Student: The target is the FAD assembly factor SdhE from Gammaproteobacteria: MDSIKRARLGWRCRRGMRELDVLLMRYMDRDYERADAAEQAAFETLLDFQDPEILDLLTGRLTAQDVRLQDVVERLLSND

The starting antibody Fv, numbered sequentially along each chain, is: VH: EVQLVESGGGLVQPGGSLRLSCAASGFTISDNSIHWVRQAPGKGLEWVAAIRPPVTLKYYADSVKGRFTISADTSKNTAYLQMNSLRAEDTAVYYCSRSNRYSPFDVWGQGTLVTVSS VL: DIQMTQSPSSLSASVGDRVTITCRASQDIYDRLAWYQQKPGKAPKLLIYSASSLQSGVPSRFSGSRSGTDFTLTISSLQPEDFATYYCQQALSFPFTFGQGTKVEIK

Structure prediction before any mutation:
């Protein structure tokens, strides 16, 4: 992955909330490069969401209709 | 030039219905969260509803749940607020606004007046 | 729901005065606080986002600050065009909520 792209995505992951920042950066470190193009695009879409939208998805208050977006949410929550 | 334009306001009797439109230009609504905020005459601002197009996430204030439905048509770059079972306390100027992850409500429409009266 | 308690409800000040308006959140909202200006018959206009970031095109006499759950909008030197009502708004969680507003009148 291009180092400029990696840096830009890293900037987009930082929300100023420790719990959210940890999960988003973990996805970048653990999952992003291993994911297929569709999942990568879904993660980048999630980074454009407002914090309350992301938080509701992560807490399970809502489930995303888009399967690939929901796959990202499940990956974010996974500790393995 | 980024714009939002509301339409569809008017006078309606209690129990009636209206559909408001929020037409966007200069940006695509599919990349944004679109919100409705209302202001009763002489009163403050009250958030009403939000949508993350294309119909991924919808949110409502408790005062309108079950009566109002927010929707979007991305092909027309327009969001809608269907208001049913209207009450006198729904009388307000209704604004639509755009929000993103950095900057809430950075673009507002001019507002459309809804009057609910016998 | 997060309540936003804004004070004062109104104030009168002279041109050139330093004006402060405060807003308190009922719980931690981090920096997810915006300030709006609204003139009669007009839509609100975003002044400050993220507690202290000045929106493009807004005069530098406007500033925002945060101390815990207390937020302040400051107008360093009040101008005649600053006659308006000011609102704070939290953007951490739905429902988004506003303070009740502060009407600023020029003496």
């Amino acid at each position: 992955m291009d180092s400029i792209k990696r840096a830009r995505l890293g900037w987009r992951c930082r929300r100023g909330m420790r719990e959210l920042d940890v999960l988003l950066m973990r996805y970048m470190d653990r999952d992003y490069e291993r994911a297929d193009a569709a999942e990568q695009a879904a993660f980048e879409t999630l980074l454009d969401f407002q914090d309350p939208e992301i938080l509701d998805l992560l807490t399970g208050r809502l489930t995303a209709q888009d399967v690939r977006l929901q796959d990202v949410v499940e990956r974010l929550l996974s500790n393995d | 030039e980024v714009q939002l334009v509301e339409s569809g306001g008017g006078l309606v009797q209690p129990g009636g219905s209206l559909r408001l439109s929020c037409a966007a230009s200069g940006f695509t609504i599919s990349d944004n969260s679109i919100h409705w905020v209302r202001q009763a005459p002489g009163k403050g601002l009250e958030w009403v509803a939000a949508i993350r197009p294309p119909v991924t996430l919808k949110y409502y204030a408790d005062s309108v749940k079950g009566r109002f439905t927010i929707s979007a048509d991305t092909s027309k770059n327009t969001a809608y607020l269907q208001m049913n079972s209207l009450r006198a306390e729904d009388t307000a100027v209704y604004y639509c606004s755009r929000s993103n992850r950095y900057s809430p409500f950075d673009v507002w429409g001019q507002g459309t007046l809804v009057t609910v009266s016998s | 729901d997060i309540q936003m308690t804004q004070s004062p409800s109104s104030l009168s000040a002279s041109v050139g005065d330093r004006v402060t308006i405060t807003c308190r959140a009922s719980q931690d909202i981090y920096d997810r606080l915006a300030w709006y200006q609204q003139k009669p018959g007009k839509a609100p206009k975003l002044l400050i986002y993220s507690a202290s970031s000045l929106q493009s095109g807004v005069p530098s006499r406007f500033s925002g600050s945060r101390s815990g759950t207390d937020f302040t909008l400051t107008i360093s030197s009040l101008q005649p065009e600053d006659f308006a009502t000011y609102y704070c708004q939290q953007a951490l969680s739905f429902p988004f909520t506003f303070g009740q507003g502060t009407k600023v009148e020029i003496k």

How does it sit?

Tutor: Every structure and effect on binding here is a prediction, presumably a reasonable guess but never a measurement. The Fv covers two target loops and their neighboring helices. Heavy-chain Arg52, Leu57 and Tyr59 meet the patch around target Phe49, Glu53 and Leu62, while heavy-chain Ser33 and Ser99 hydrogen-bond to target Gln50. Heavy-chain Arg101 lies against target Arg12 and Arg15. Light-chain Tyr30, Arg32 and Leu92 surround target Met17, and light-chain Phe94 and Phe96 rest on target Pro52.

Student: The first candidate has heavy-chain R52F and Y59H with light-chain R32Y. Arg52 forms a salt bridge with target Glu53, Tyr59 touches target Glu53 and Leu62, and Arg32 pairs with target Asp51. What happens?

Tutor: The predicted effect is strongly negative, and no reliable complex emerges. Removing two salt bridges may explain it, but the mutations cannot be judged separately. The start remains the working design.

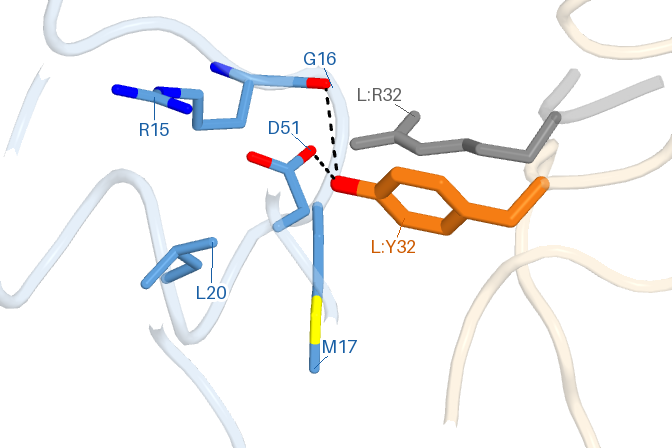
Light-chain R32Y near target Arg15, Met17 and Asp51, with the old side chain gray, the new one orange and target residues blue. Each close-up shows one of several predicted models, with close polar atoms joined by dashes; the text counts only contacts that most of the models share.

Student: What about light-chain L92H, where leucine lies against target Met17?

Tutor: It is superior by the score and joins the working design. Histidine keeps the Met17 contact, while heavy-chain Arg101 stops touching target Asp48. These contacts don't explain the gain.

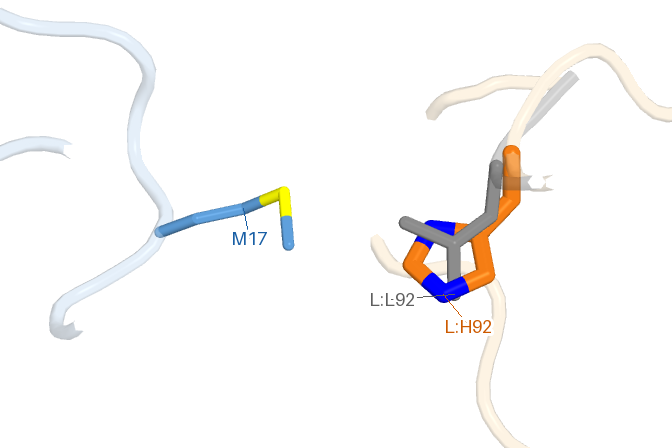
Light-chain L92H beside target Met17.

Student: Next come heavy-chain L57K and R101I with light-chain D31Y. Leu57 touches target Phe49, Glu53, Leu57 and Leu62, Arg101 bonds to the target's Arg12 backbone, and Asp31 has no stable contact.

Tutor: This candidate is far inferior by the score, with no dependable placement. Putting a charge on a mostly hydrophobic patch could be part of the cost.

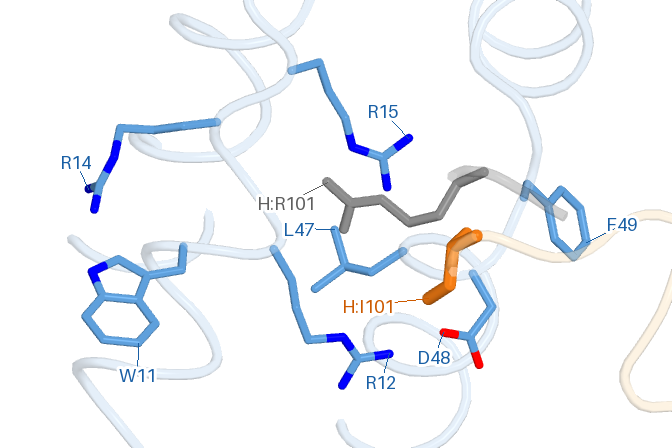
Heavy-chain R101I, overlaid on the earlier pose, near target Arg12, Arg15 and Asp48.

Student: And heavy-chain L57A alone, shortening the leucine on that patch?

Tutor: The predicted effect is strongly negative, and the pose becomes uncertain. In this design, the leucine's hydrophobic contact seems to help hold CDR-H2 in place.

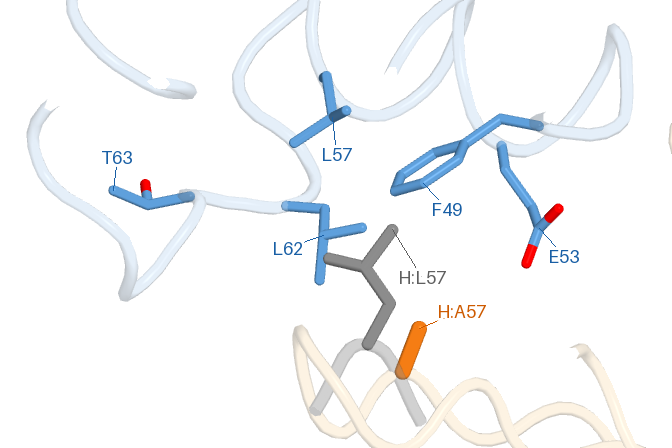
Heavy-chain L57A near target Phe49, Glu53, Leu57 and Leu62.

Student: How does heavy-chain N32S fare? The asparagine has no lasting target contact.

Tutor: The predicted effect is about neutral. Serine makes no stable contact either, which probably explains it, and the working design keeps asparagine.

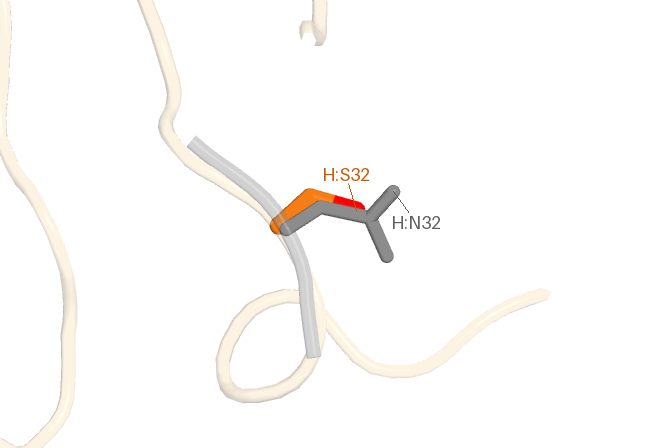
Heavy-chain N32S, with no target residue close enough to draw.

Student: Take heavy-chain S33Y and R52K with light-chain R32N. Ser33 hydrogen-bonds to target Gln50 and Glu53, and the arginines pair with target Glu53 and Asp51, respectively.

Tutor: The score puts it far below the working design, and no convincing pose forms. Tyrosine may crowd a tight polar site, and lysine keeps arginine's charge without its flat, multiply bonding tip. Neither idea is tested alone.

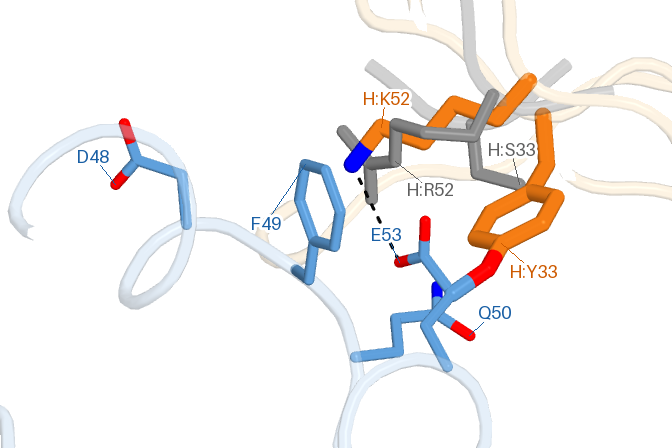
Heavy-chain R52K and S33Y near target Phe49, Gln50 and Glu53.

Student: What of heavy-chain R101N? Arg101 bonds to the target's Arg12 backbone but sits near the like charges of target Arg12 and Arg15.

Tutor: It is roughly level by the score and is not kept. Asparagine touches target Arg15 and Asp48, with a backbone-to-backbone hydrogen bond to the latter. That bond and reduced repulsion here may offset the lost contacts.

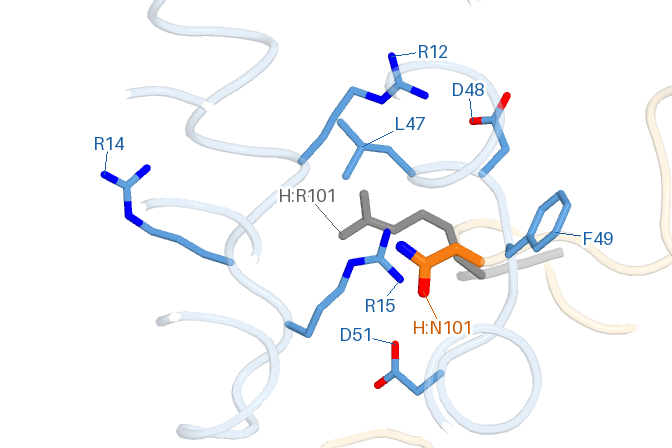
Heavy-chain R101N among target Arg12, Arg15 and Asp48.

Student: Suppose we make only heavy-chain R52L. The arginine lies on target Phe49 and pairs with target Glu53.

Tutor: The predicted effect is strongly negative, leaving no trustworthy pose. Leucine can cover a hydrophobic surface but cannot partner a carboxylate, so arginine's charged tip probably matters.

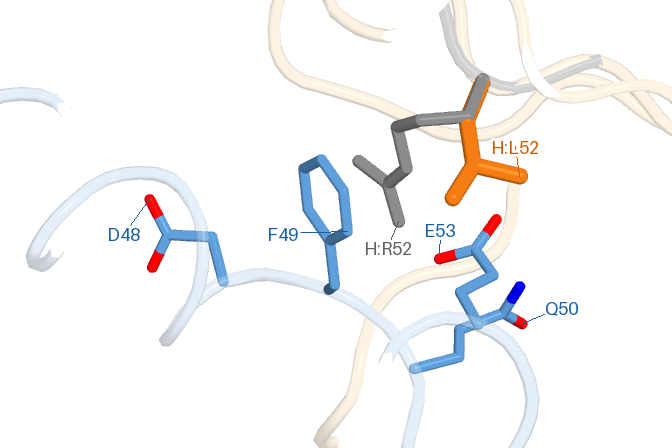
Heavy-chain R52L, overlaid on the earlier pose, near target Phe49 and Glu53.

Student: Now heavy-chain P54L with light-chain A91V. Pro54 has no stable contact, and Ala91 only grazes target Pro52.

Tutor: This pair is far superior by the score, and both enter the working design. Leu54 settles on target Phe49, while Val91 brushes target Gln50. In the heavy chain, Val55 now reaches target Ala64, and Asn100 and the Arg101 backbone engage target Asp48. Heavy-chain Leu57 leaves Phe49, and heavy-chain Ser33 loses its bond to target Glu53. Replacing proline may let CDR-H2 cover the hydrophobic patch better, though the credit belongs to the pair.

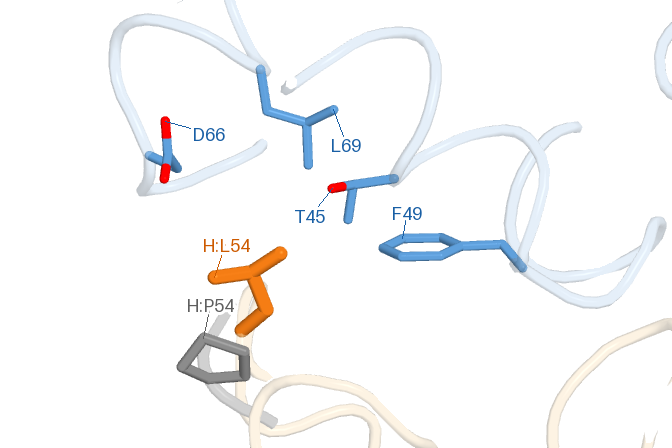
Heavy-chain P54L near target Thr45, Phe49 and Leu69.

Student: Consider heavy-chain R101S with light-chain R32H and F94D. Arg101 bonds to target Asp48 through its backbone, Arg32 holds target Arg15 and Asp51, and Phe94 rests on target Pro52 and Glu53.

Tutor: The result is far inferior by the score, without a credible pose. One plausible cause is swapping an aromatic ring for a negative charge beside Glu53.

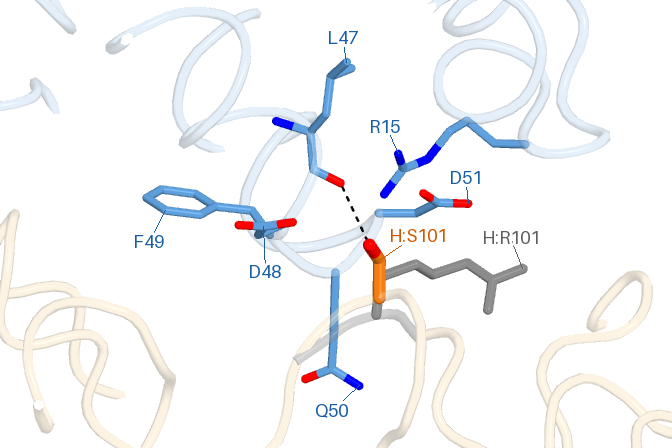
Heavy-chain R101S near target Arg15, Asp48 and Asp51.

Student: What does light-chain R32N do by itself? That arginine bonds to the target's Arg15 backbone and forms the salt bridge with target Asp51.

Tutor: The score is essentially unchanged, so the working design stands. Asparagine only skims Asp51, but heavy-chain Arg101 takes over both the salt bridge and the backbone bond. One arginine apparently covers for the other.

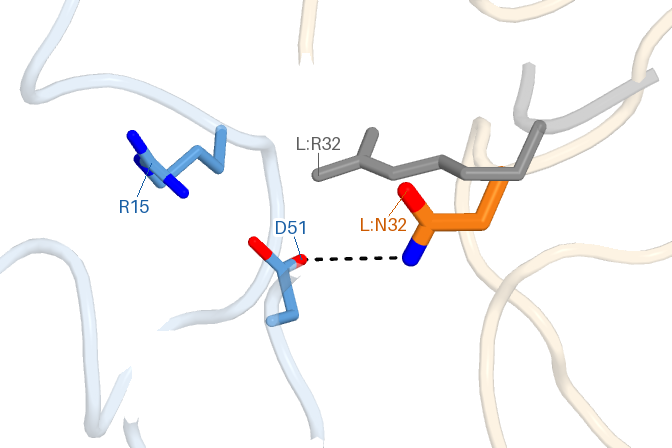
Light-chain R32N beside target Arg15 and Asp51.

Student: Another candidate combines heavy-chain L57A with light-chain R32N and S52T. Leu57 now touches target Glu53, Leu57 and Leu62, Arg32 holds target Arg15 and Asp51, and Ser52 has no stable contact.

Tutor: The predicted effect is positive, and all three are carried forward. Ala57 keeps the contact with target Leu62, Asn32 hydrogen-bonds to target Asp51, and Thr52 stays off the interface. Heavy-chain Arg101 again takes the salt bridge. Alanine may be tolerable now because heavy-chain Leu54 covers target Phe49, but the source of the gain is not isolated.

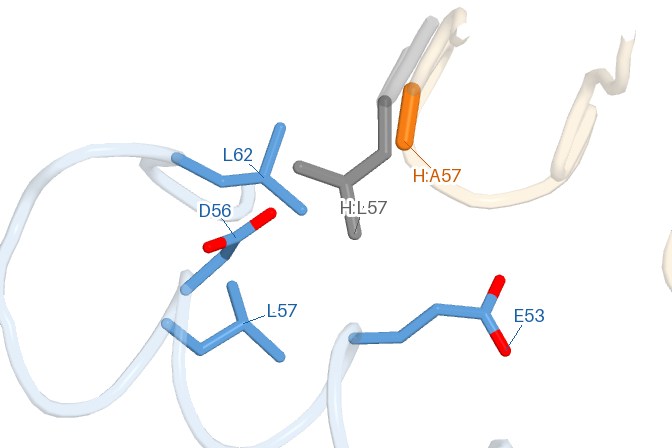
Heavy-chain L57A near target Glu53, Leu57 and Leu62.

Student: How about heavy-chain Y59Q and Y102F? Tyr59 touches target Glu53 and hydrogen-bonds to target Asp56, while Tyr102 bonds to the target's Arg12 backbone.

Tutor: Together they are inferior by the score. Gln59 hardly reaches Asp56, and Phe102 lies against target Trp11, Arg12 and Arg15 without a hydrogen bond. The added packing seems not to repay the two lost bonds.

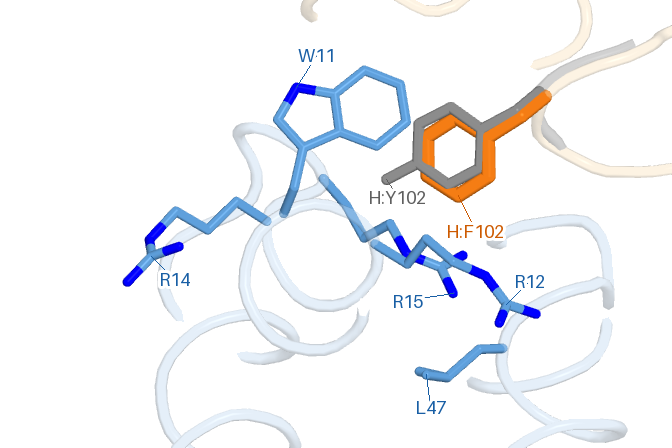
Heavy-chain Y102F near target Trp11, Arg12 and Arg15.

Student: Then there is heavy-chain R52L, Y59S and R101D. Those positions currently bond to target Glu53, Asp56 and Asp51, respectively.

Tutor: The predicted effect is strongly negative, and the Fv finds no definite placement. Three acidic target residues lose their partners and another acid arrives nearby, which is likely unfavorable. R52L alone was already costly in an earlier design.

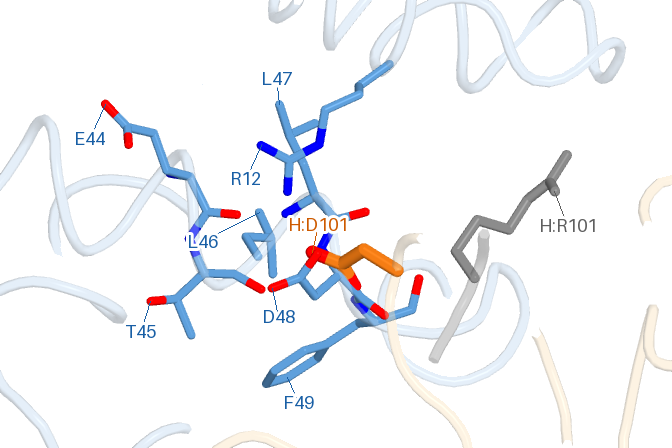
Heavy-chain R101D, overlaid on the earlier pose, near target Arg12, Leu47 and Asp48.

Student: What follows from light-chain N32Y and H92L? Asn32 hydrogen-bonds to target Asp51, and His92 lightly touches target Met17 and Pro52.

Tutor: This candidate is far inferior by the score. Yet Tyr32 touches and bonds to both target Asp51 and Arg15, the latter through its backbone, and Leu92 keeps the light contacts. The contacts don't account for the drop, although H92L does undo an earlier gain.

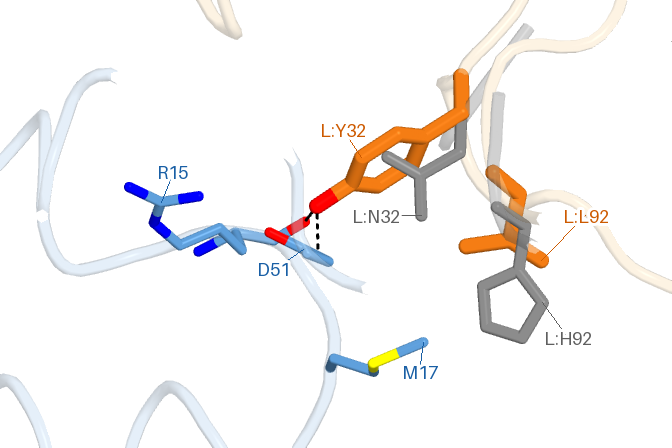
Light-chain N32Y and H92L near target Arg15, Met17 and Asp51.

Student: Take heavy-chain N32D and N100D with light-chain H92Y. Here Asn32 has no stable contact, Asn100 lies against target Asp48, and His92 grazes target Met17 and Pro52.

Tutor: The predicted effect is negative. Asp32 remains out of contact and Tyr92 rests on Met17, but Asp100 puts a negative charge next to Asp48. That repulsion is a likely contributor.

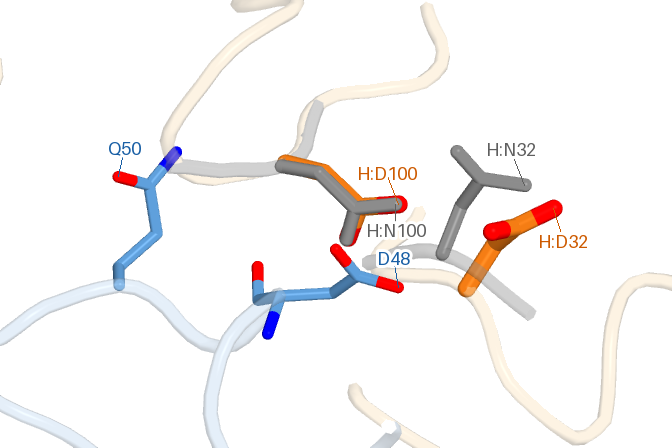
Heavy-chain N100D and N32D near target Asp48 and Gln50.

Student: And heavy-chain T56V, S99L and R101G? Thr56 has no stable contact, Ser99 hydrogen-bonds to target Gln50, and Arg101 links target Arg15, Asp48, Gln50 and Asp51.

Tutor: By the score, it is inferior by a wide margin. Val56 stays clear, Leu99 touches Gln50 without bonding, and Gly101 only brushes Asp48 and Gln50. Heavy-chain Tyr102 also loses its bond to target Arg12. Dismantling this polar network probably explains the loss.

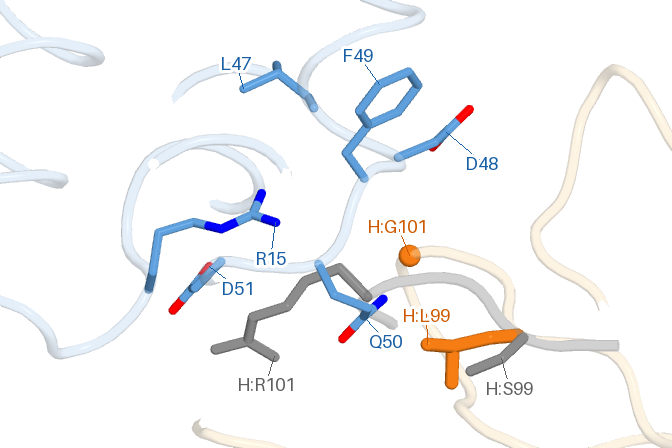
Heavy-chain R101G and S99L near target Arg15, Asp48, Gln50 and Asp51.

Student: What about heavy-chain R52Q and N100Y with light-chain S93D? Arg52 contacts target Phe49 and Glu53, Asn100 touches target Asp48, and Ser93 grazes target Pro52.

Tutor: The predicted effect is strongly negative. Each replacement touches the same target residues, but Gln52 makes no salt bridge, and light-chain Tyr30 and Phe94 lose contact with target Met17 and Glu53, respectively. The missing salt bridge is a natural suspect, though it is not isolated.

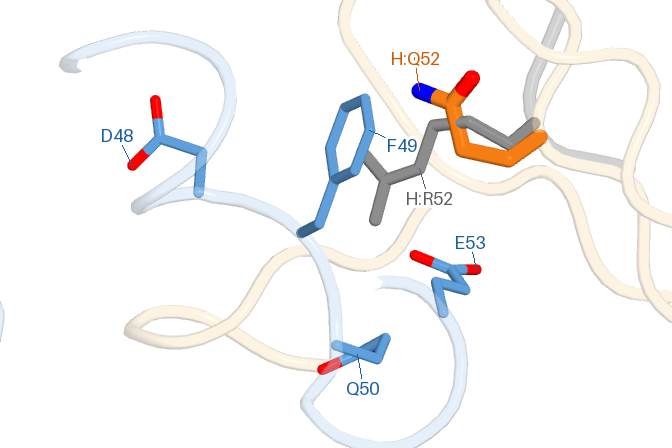
Heavy-chain R52Q near target Phe49 and Glu53.

Student: Which design is best overall?

Tutor: The one with heavy-chain P54L and L57A and light-chain R32N, S52T, A91V and L92H. It is far superior to the start by the score, and its interface is predicted with confidence: VH: EVQLVESGGGLVQPGGSLRLSCAASGFTISDNSIHWVRQAPGKGLEWVAAIRPLVTAKYYADSVKGRFTISADTSKNTAYLQMNSLRAEDTAVYYCSRSNRYSPFDVWGQGTLVTVSS VL: DIQMTQSPSSLSASVGDRVTITCRASQDIYDNLAWYQQKPGKAPKLLIYSATSLQSGVPSRFSGSRSGTDFTLTISSLQPEDFATYYCQQVHSFPFTFGQGTKVEIK

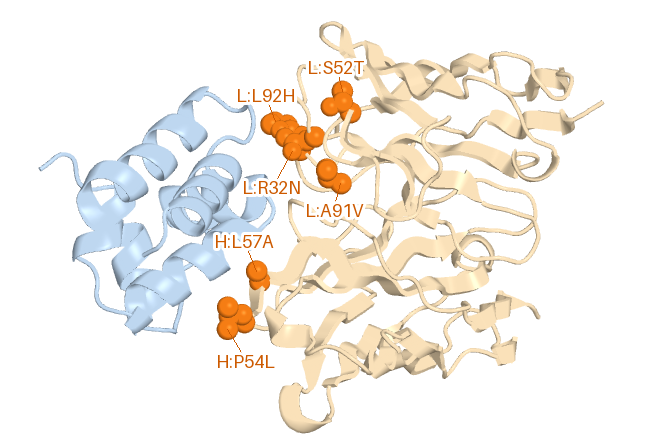
The whole final complex, with the target pale blue, the binder pale orange and side chains that differ from the start as orange spheres.

Student: So what does this target want from a binder?

Tutor: The predictions favor partners for its acidic residues. Heavy-chain Arg52 pairs with target Glu53, and every candidate replacing it falls far behind. Target Asp51 takes an arginine too, from heavy-chain position 101 once light-chain position 32 is asparagine. Heavy-chain Ser99, Tyr59 and Tyr102 supply hydrogen bonds to target Gln50, Asp56 and the Arg12 backbone, while neutral heavy-chain Asn100 sits against target Asp48.

They also favor hydrophobic cover: heavy-chain Leu54 and Val55 on target Phe49, light-chain Phe94 and Phe96 on target Pro52, and light-chain Tyr30 on target Met17. Histidine is preferred to leucine at light-chain position 92, for unclear reasons.

They argue against adding acids beside target Asp48 or Glu53, stripping the CDR-H3 hydrogen bonds, or shrinking heavy-chain Leu57 before Phe49 has other cover. Much of this rests on combined mutations, and more contacts do not always mean better predicted binding.